Designing a minibinder against an Alphaproteobacteria thermonuclease family protein

Target, a thermonuclease family protein from Alphaproteobacteria (possibly one domain of it): MRHGKSTILSFIFISLSATFALSADAESDPDIVTGDADILDADVIKIGNQRVILWGVDAPERNQSCYKNGQRWGCADAAKRTLELLAGRGEVTCYLTGEPDPFNRRFGVCESGGDQINEEMVRRGMALAFEEQSTDYVDIQMEAIVEERGLWAVDVQFEPPWEFRRANTPGGYR
Starting design, a 79-residue minibinder: MALTPLQRAKFDRYAALLRERKASGEMSGEMAIRKLHIFSKLSKIPAEDEERVAKELASTPEERALAEELLAELREREA

Predicted starting complex, target first:
């Protein structure tokens, strides 16, 4: 089942949908990409020639600073290193959605080593749930918040990445 | 806009955590107020709900001034 557009509330739900547990051959499906990942940014990876923006999450921007114990802290670099760890466990598979943007990037949900990378970035507090795109990571974010992980650590001050972009990037583009 | 019951439960849970961290000295009042504000922006918490908790967290004139500054941001967004 390639896509259950908005109308598949009751049925595809078997799929992941769930019955969709067995993926199609990744190399023959233009919406699935598999391979070794290069990490380009705290929420962007590259597999082969495909750039993937992690769907439903938002990580600190490269030029965004956080503060830890009142001192500048490279939260974007920390988030990028976390993504490198998650994606460095072996082969990465991304399930892509939407059309390529002007920079040939597509949104996707990525997994490696039995972990969903998007979810793990939020669970570790290194990316925020981006509810404008998806509510899938909101509960995981609450876990990171109450466990005071990453950006939510007691001594860390940060600005939401989308607020930073609105103030510092023309058009607020990711 | 009014919070749903689930949104209110999440807000109350985090507000309680911030009160605990401040009371224990693990977090300054300034930091607690700033983290409350970030949560409010992420979760679209109404300014009146943030204000109620921020007033509890603010112990000094400086902390109260910070809380009012941050609340002005939320109120502007709601306008």
């Amino acid at each position: 089942m390639r896509h259950g557009k908005s109308t598949i509330l009751s049925f595809i739900f078997i799929s992941l949908s769930a019955t969709f547990a067995l993926s199609a051959d990744a190399e023959s499906d233009p919406d699935i990409v598999t391979g070794d990942a290069d990490i380009l940014d705290a929420d962007v990876i590259k597999i082969g020639n495909q750039r993937v923006i992690l769907w439903g999450v938002d990580a600190p921007e490269r030029n965004q600073s956080c503060y830890k114990n009142g001192q500048r802290w490279g939260c974007a670099d920390a988030a990028k290193r976390t993504l490198e760890l998650l994606a460095g466990r072996g082969e990465v598979t991304c399930y892509l959605t939407g059309e390529p943007d002007p920079f040939n990037r597509r949104f996707g949900v990525c997994e490696s080593g039995g972990d969903q990378i998007n979810e793990e970035m939020v669970r570790r507090g290194m990316a925020l749930a981006f509810e404008e795109q998806s509510t899938d990571y909101v509960d995981i974010q609450m876990e990171a918040i109450v466990e005071e992980r990453g950006l939510w650590a007691v001594d860390v001050q940060f600005e939401p990445p989308w607020e930073f972009r609105r103030a510092n990037t023309p058009g607020g583009y990711r | 806009m009014a919070l749903t019951p689930l949104q209110r439960a999440k807000f109350d849970r985090y507000a309680a955590l911030l009160r605990e961290r401040k009371a224990s000295g693990e977090m300054s009042g300034e930091m607690a107020i700033r983290k409350l504000h970030i949560f409010s922006k992420l979760s679209k918490i109404p300014a009146e709900d943030e204000e109620r908790v921020a007033k509890e967290l603010a112990s000094t004139p400086e902390e109260r001034a910070l809380a009012e500054e941050l609340l002005a941001e939320l109120r502007e967004r709601e306008a």

Thermonuclease family proteins are related to staphylococcal nuclease, an enzyme that cuts DNA and RNA. The binder sits on a target helix running from about Val138 to Glu147, on the loop that follows it (Trp152 to Pro160), and on a nearby patch with Leu128, Glu131, Trp162 and Glu163. The site mixes greasy side chains (Met142, Ile145, Val146, Trp152, Val154, Phe158) with many acidic ones (Asp139, Glu143, Glu147, Glu148, Glu163).

The starting binder meets it mainly with its first two helices. On helix 1, Lys10 forms a salt bridge with target Asp139, Arg21 forms one with Glu148, and Tyr14 rests on Ile145. On helix 2, Lys35 hydrogen-bonds to the target backbone at Ala153 and Val156, Ile38 sits against Trp152, Phe158 and Pro160, Phe39 covers Met142 and Ile145, and Leu42 reaches Leu128, Trp152, Pro160 and Trp162.

Everything below, structures and outcomes alike, is computed by a model, and none of it is measured. Each trial is compared with the incumbent, the best design so far, which at first is the starting design.

Trial 1. Against the incumbent, the Lys35→Ile, Ile38→Val variant is predicted to lose heavily on affinity, and the incumbent stays. Lys35 holds the loop backbone at Ala153 and Val156 and lies along Val154, while Ile38 fills space beside Trp152, Phe158 and Pro160. With both changed, the model no longer places the binder reliably, so there are no new contacts to read. Isoleucine has no polar group to replace the lysine's hydrogen bonds, which may be part of the cost, but the two mutations are not separated here.

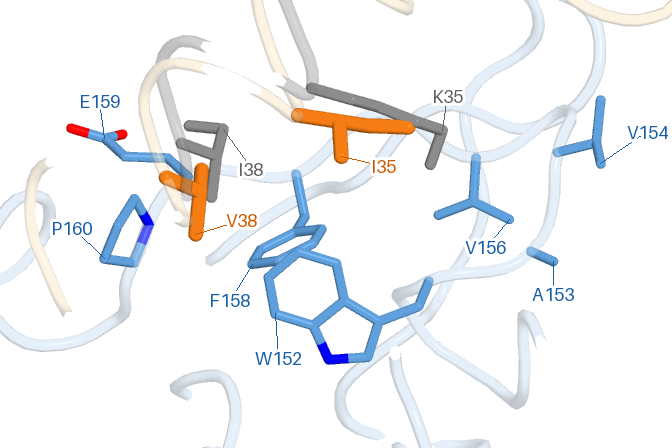
Close-up of Lys35→Ile and Ile38→Val near target Trp152, Val154, Val156 and Phe158, laid onto the earlier design's pose; old side chains are gray, new ones orange and target residues blue. Throughout, dashed lines are the polar contacts of just the one model drawn; the text goes by what most predictions agree on, which may be fewer bonds.

Trial 2. When introduced into this binder, Leu42→Ala is predicted to improve binding to the target, and the variant becomes the incumbent. Leu42 touches Leu128, Trp152, Pro160 and Trp162; Ala42 keeps only Trp152, though its backbone now hydrogen-bonds to target Gln141. On helix 1, Gln7 gains a hydrogen bond to Asp139 and contact with Met142, while Lys10 gives up its salt bridge with Asp139. Less side-chain contact at 42 alongside a better prediction suggests that a small residue suits this spot, perhaps by easing crowding.

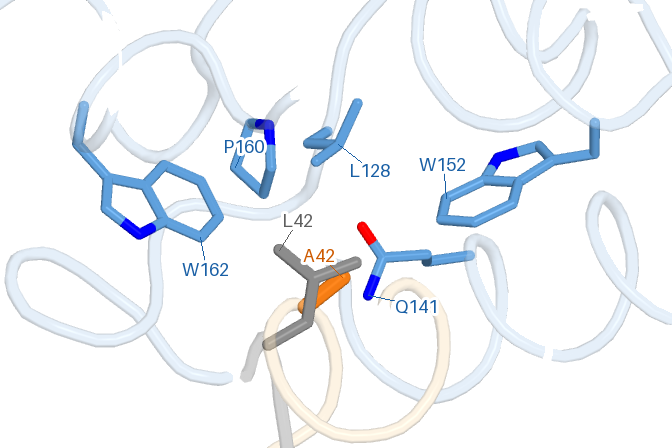
Close-up of Leu42→Ala with target Leu128, Gln141, Trp152, Pro160 and Trp162.

Trial 3. From what the model says, Ala42→Tyr together with Glu73→Arg likely diminishes binding by a wide margin, so the incumbent is kept. Tyr42 recovers the contacts with Leu128, Pro160 and Trp162 and keeps the backbone hydrogen bond to Gln141. On helix 4, Glu73 sits near target Glu163, an unfavorable pairing of like charges, and Arg73 finds no steady partner. Elsewhere, Ile38 loses Phe158 and Lys41 loses Pro160. The bulk of tyrosine may disturb these neighbors, but the pair leaves the blame unassigned.

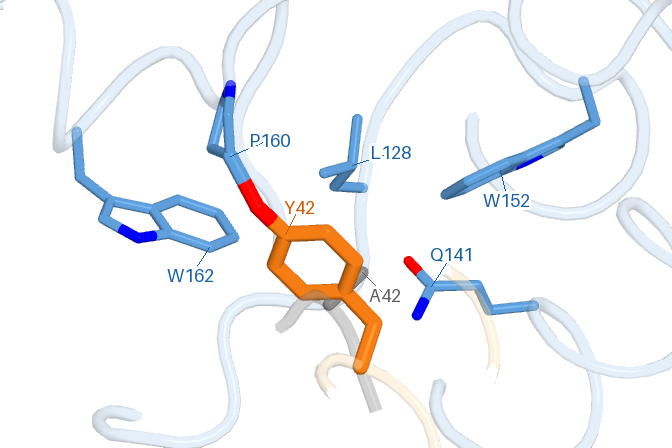
Close-up of Ala42→Tyr with target Leu128, Gln141, Trp152, Pro160 and Trp162.

Trial 4. When Lys35→Phe and Phe39→Leu are applied, contact with the target should weaken greatly, according to the model, and the incumbent remains. Before the change, Lys35 hydrogen-bonds to the backbone of Ala153 and Val156, and Phe39 covers Met142 and Ile145. Afterwards the predicted complex is too uncertain to assign contacts. Phenylalanine, like isoleucine in trial 1, cannot make lysine's hydrogen bonds, which could explain some of the loss; what leucine does at 39 stays hidden behind it.

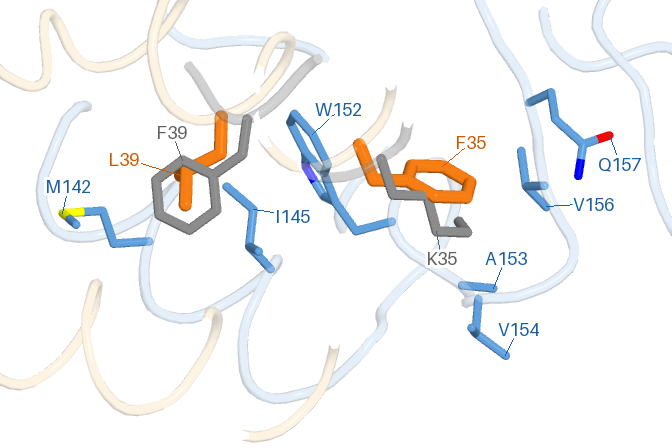
Close-up of Lys35→Phe and Phe39→Leu near target Met142, Ile145, Ala153, Val154 and Val156.

Trial 5. Against the incumbent, the Arg77→Leu variant loses badly on predicted affinity and is not carried forward. Arg77 lies on helix 4 and has no lasting contact with the target in the incumbent, and the model gives no dependable placement once leucine replaces it. The contacts therefore do not explain the size of the drop.

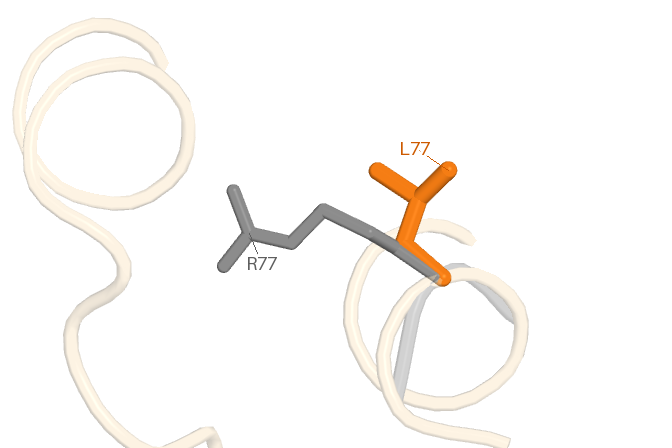
Close-up of Arg77→Leu, with no target residue close enough to be drawn.

Trial 6. When introduced into this binder, Lys35→Val with Phe39→Met is predicted to impair binding to the target severely, and the incumbent holds. The starting contacts are those of trial 4: Lys35 on the loop backbone and Val154, Phe39 on Met142 and Ile145. Again no trustworthy complex emerges. Valine is short and has no polar group, so it cannot stand in for lysine's hydrogen bonds, a plausible but unproven cause while Met39 is present too.

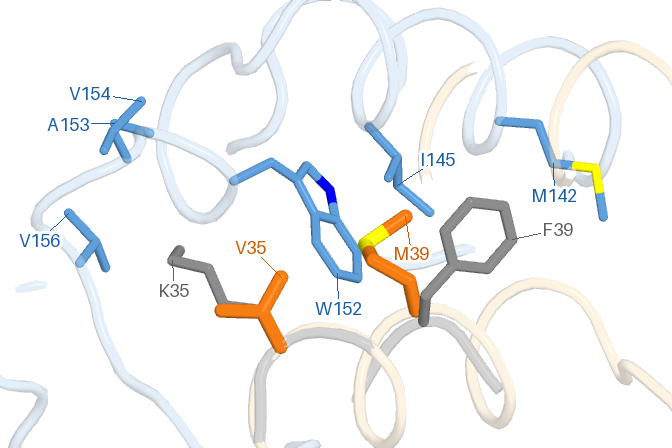
Close-up of Lys35→Val and Phe39→Met near target Met142, Ile145, Ala153, Val154 and Val156, laid onto the earlier design's pose.

Trial 7. From what the model says, Glu73→Val likely diminishes binding, and the incumbent is unchanged. Glu73 stands close to target Glu163, so removing its negative charge might be expected to help. Val73 does end that clash of charges, but it makes no steady contact of its own, and the prediction still falls. The contacts offer no explanation. With Glu73 lost in trial 3 as well, position 73 may have contributed to that result.

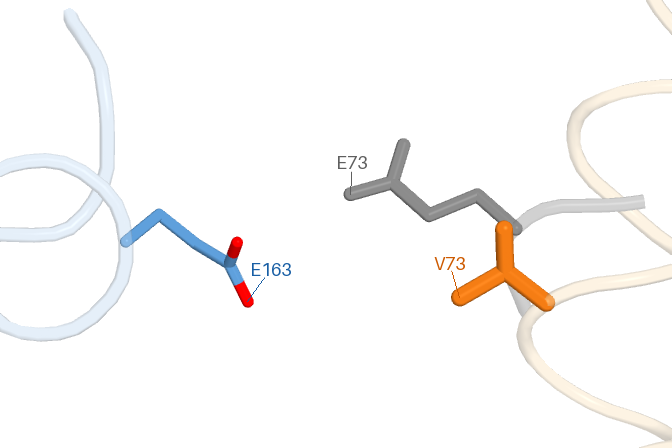
Close-up of Glu73→Val with target Glu163.

Trial 8. When Phe39→Tyr is applied, contact with the target should persist at about the same predicted strength, and the incumbent is retained. Tyr39 rests on Met142 and Ile145 just as Phe39 does. Small shifts occur on helix 1, where Lys10 regains its salt bridge with Asp139 while Gln7 lets go of that residue and of Met142. Both side chains are aromatic and similar in size, which fits the near tie.

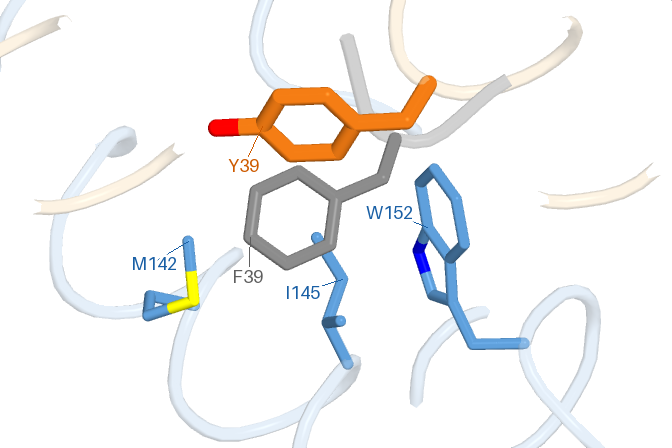
Close-up of Phe39→Tyr with target Met142, Ile145 and Trp152.

Trial 9. Against the incumbent, the Lys41→Arg variant loses on predicted affinity, and the incumbent stays in place. Lys41 leans on target Pro160. Arg41 swaps that contact for a salt bridge with Glu163, but it also comes near Arg166, another positive charge. That repulsion may offset the new salt bridge, though the contacts do not settle the matter.

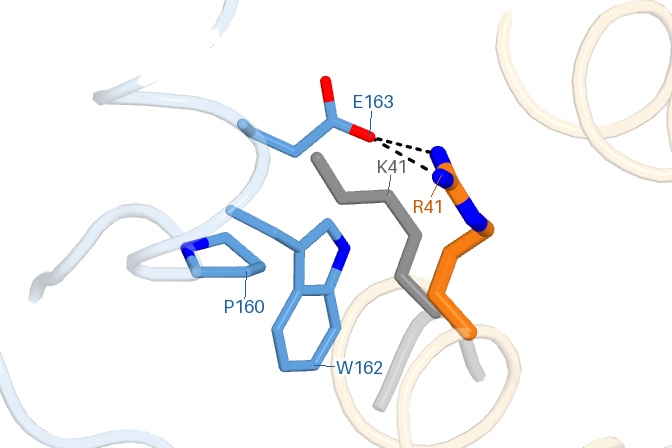
Close-up of Lys41→Arg with target Pro160, Trp162 and Glu163.

Trial 10. When introduced into this binder, Ile38→Arg is predicted to impair binding to the target severely, so it is dropped. Arg38 still lies against Trp152 and Phe158, as Ile38 does. The losses are next door: Lys35 no longer hydrogen-bonds to the backbone of Ala153 and Val156, and Arg21 leaves Val154. The likeliest reading is that the longer, charged side chain upsets Lys35's hold on the loop.

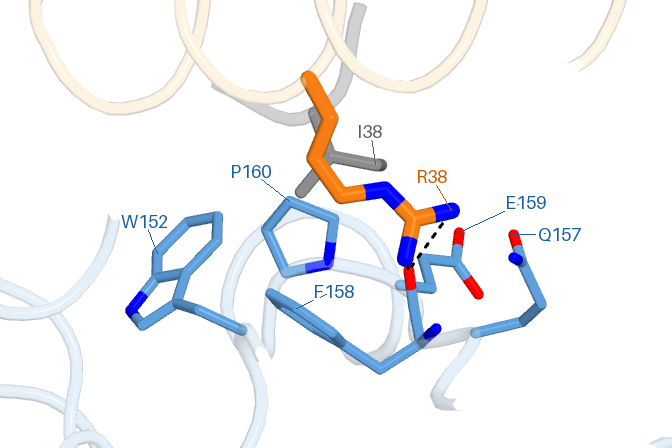
Close-up of Ile38→Arg with target Trp152, Gln157, Phe158, Glu159 and Pro160.

Trial 11. From what the model says, Phe39→Met combined with Lys41→Gln likely enhances binding, and this variant is the new incumbent. Met39 keeps the contacts with Met142 and Ile145, a greasy pair that a flexible, apolar side chain should suit. Gln41 only grazes Pro160, Trp162 and Glu163, where Lys41 had a firmer hold on Pro160. Ser43 now touches Met142, and Arg77 forms a salt bridge with Glu163 while also nearing Arg166. Which mutation brings the gain is not resolved.

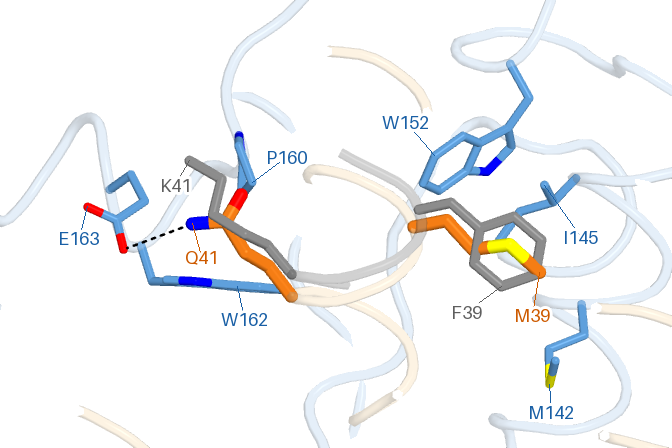
Close-up of Phe39→Met and Lys41→Gln with target Met142, Ile145, Pro160, Trp162 and Glu163.

Trial 12. When Leu17→Phe and Lys44→Ser are applied, contact with the target should persist largely unchanged in predicted strength, and the incumbent is kept. Leu17 has only a marginal contact with Val146, which Phe17 firms up. Lys44, in the loop after helix 2, lies against Glu131, and Ser44 hydrogen-bonds to that same residue. Serine's polar group can still satisfy the acid, which agrees with a tie, although opposing effects from the two mutations could also cancel.

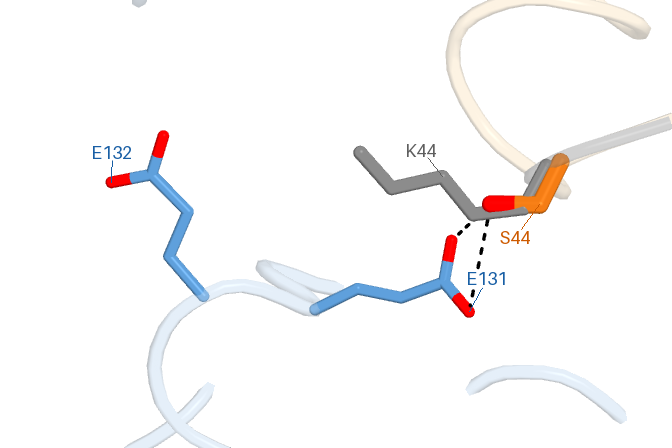
Close-up of Lys44→Ser with target Glu131 and Glu132.

Trial 13. Against the incumbent, the Lys10→Leu, Leu70→Lys variant wins on predicted affinity and takes over as the incumbent. Leu10 touches the same target residues as Lys10: Met142, Glu143 and Val146. Nearby, Leu6 now reaches Asp139 and Leu17 reaches Glu148. Residue 70, on helix 4, has no steady target contact before or after. An apolar side chain probably suits Met142 and Val146 better than a charged one, but the share owed to Lys70 is unknown.

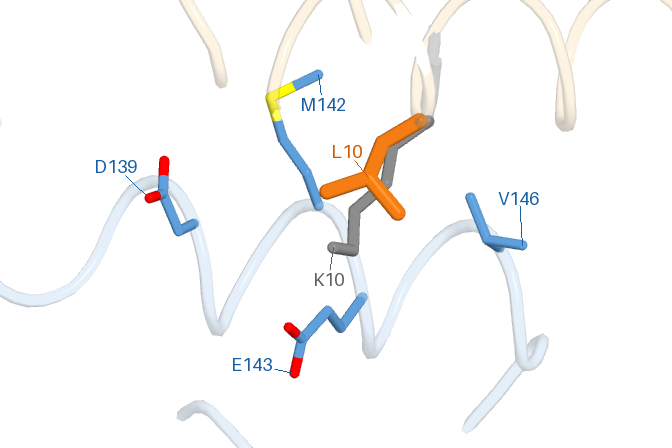
Close-up of Lys10→Leu with target Asp139, Met142, Glu143 and Val146.

Trial 14. When introduced into this binder, Leu10→Tyr has next to no predicted effect on binding to the target, and the incumbent is not replaced. Tyr10 meets Met142, Glu143 and Val146, exactly as Leu10 does. Tyrosine's largely apolar ring can cover the same greasy surface, which fits the even result.

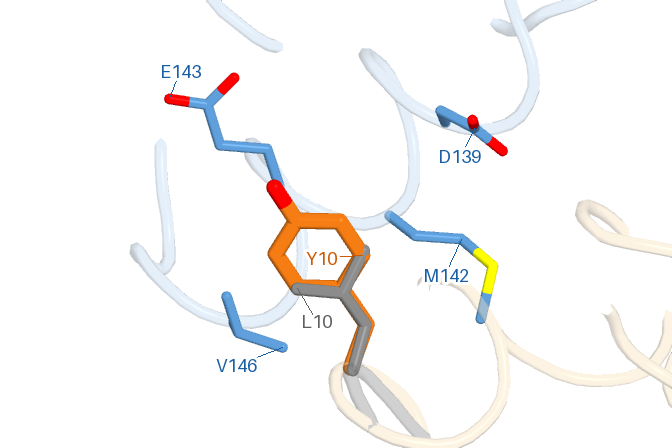
Close-up of Leu10→Tyr with target Asp139, Met142, Glu143 and Val146.

Trial 15. From what the model says, Gln7→Ser alongside Arg77→Leu likely diminishes binding, and the incumbent stands. Ser7 preserves both the hydrogen bond to Asp139 and the contact with Met142. Leu77 makes only a fleeting contact with Glu163, where Arg77 has no steady partner, and Gln41 loses Pro160. Serine is smaller than glutamine and may fill the spot less well, but the contacts do not show which mutation does the harm.

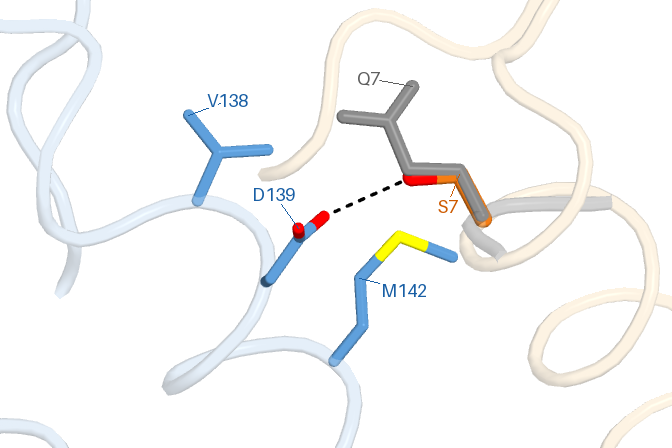
Close-up of Gln7→Ser with target Val138, Asp139 and Met142.

Trial 16. When Ile38→Lys and Arg77→Leu are applied, contact with the target should persist at much the same predicted strength, and the incumbent is kept. Lys38 stays against Trp152, Phe158 and Pro160 and adds a hydrogen bond to the backbone of Phe158, while giving up Glu159. Unlike Arg38 in trial 10, it leaves Lys35's hydrogen bonds in place, which may be why it is tolerated. Residue 77 has no steady contact either way.

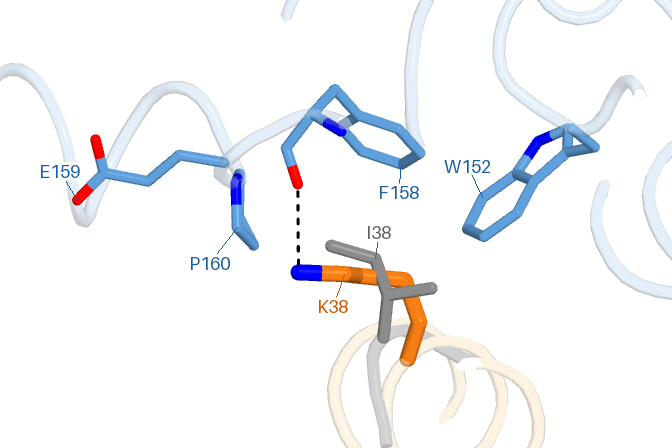
Close-up of Ile38→Lys with target Trp152, Phe158, Glu159 and Pro160.

Trial 17. Against the incumbent, the Arg13→Leu, Lys35→Tyr variant loses heavily on predicted affinity and is set aside. In the incumbent, Arg13 forms a salt bridge with Glu147 and rests on Val146, while Lys35 hydrogen-bonds to the backbone of Ala153, Val154 and Val156. Both residues lose all steady contact, and the binder shifts on the target. Leucine cannot form a salt bridge, and tyrosine does not recover lysine's hydrogen bonds, so either mutation could be responsible.

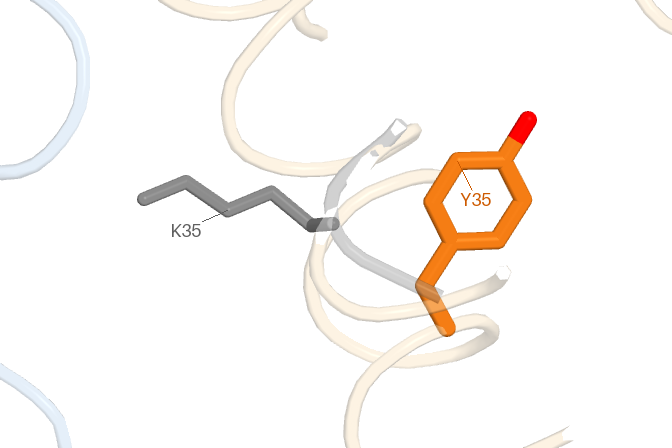
Close-up of Lys35→Tyr, with the old binder laid onto the new pose and no target residue close enough to be drawn.

The best design overall is the incumbent set in trial 13. It carries Lys10→Leu, Phe39→Met, Lys41→Gln, Leu42→Ala and Leu70→Lys, and it is predicted to bind far better than the starting design, with a confidently modelled interface.

Final design: MALTPLQRALFDRYAALLRERKASGEMSGEMAIRKLHIMSQASKIPAEDEERVAKELASTPEERALAEEKLAELREREA

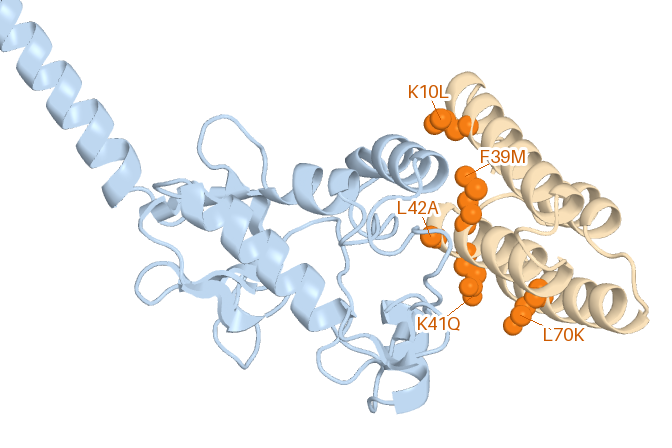
The whole final complex, with the target pale blue, the binder pale orange and the side chains that differ from the start shown as orange spheres.

What this target wants from a binder, as far as the predictions go, is a greasy center with well-placed polar and charged contacts around it. They favor keeping lysine at 35, where it hydrogen-bonds to the loop backbone from Ala153 to Val156; isoleucine, phenylalanine, valine and tyrosine all go with large predicted losses, though always beside a second mutation. At 38, against Trp152 and Phe158, they favor isoleucine. Lysine is tolerated there in one pairing, while arginine alone is costly.

Facing Met142, Ile145 and Val146, apolar side chains do well: leucine or tyrosine at 10, and phenylalanine, tyrosine or methionine at 39, with methionine's gain seen only together with Gln41. At 42, near Trp152, small alanine is favored over leucine, and tyrosine looks poor in a paired trial. At 41, arginine is best avoided, since it approaches Arg166.

The acidic rim favors polar or basic partners: Gln7 for Asp139, Arg13 for Glu147, Arg21 for Glu148, and lysine or serine at 44 for Glu131. Of these, Arg21 is never varied, and the others change only in pairs. On helix 4, replacing Glu73 is predicted to hurt for no visible reason, and Arg77→Leu ranges from very harmful alone to neutral in a later pairing, so contacts alone are a poor guide there.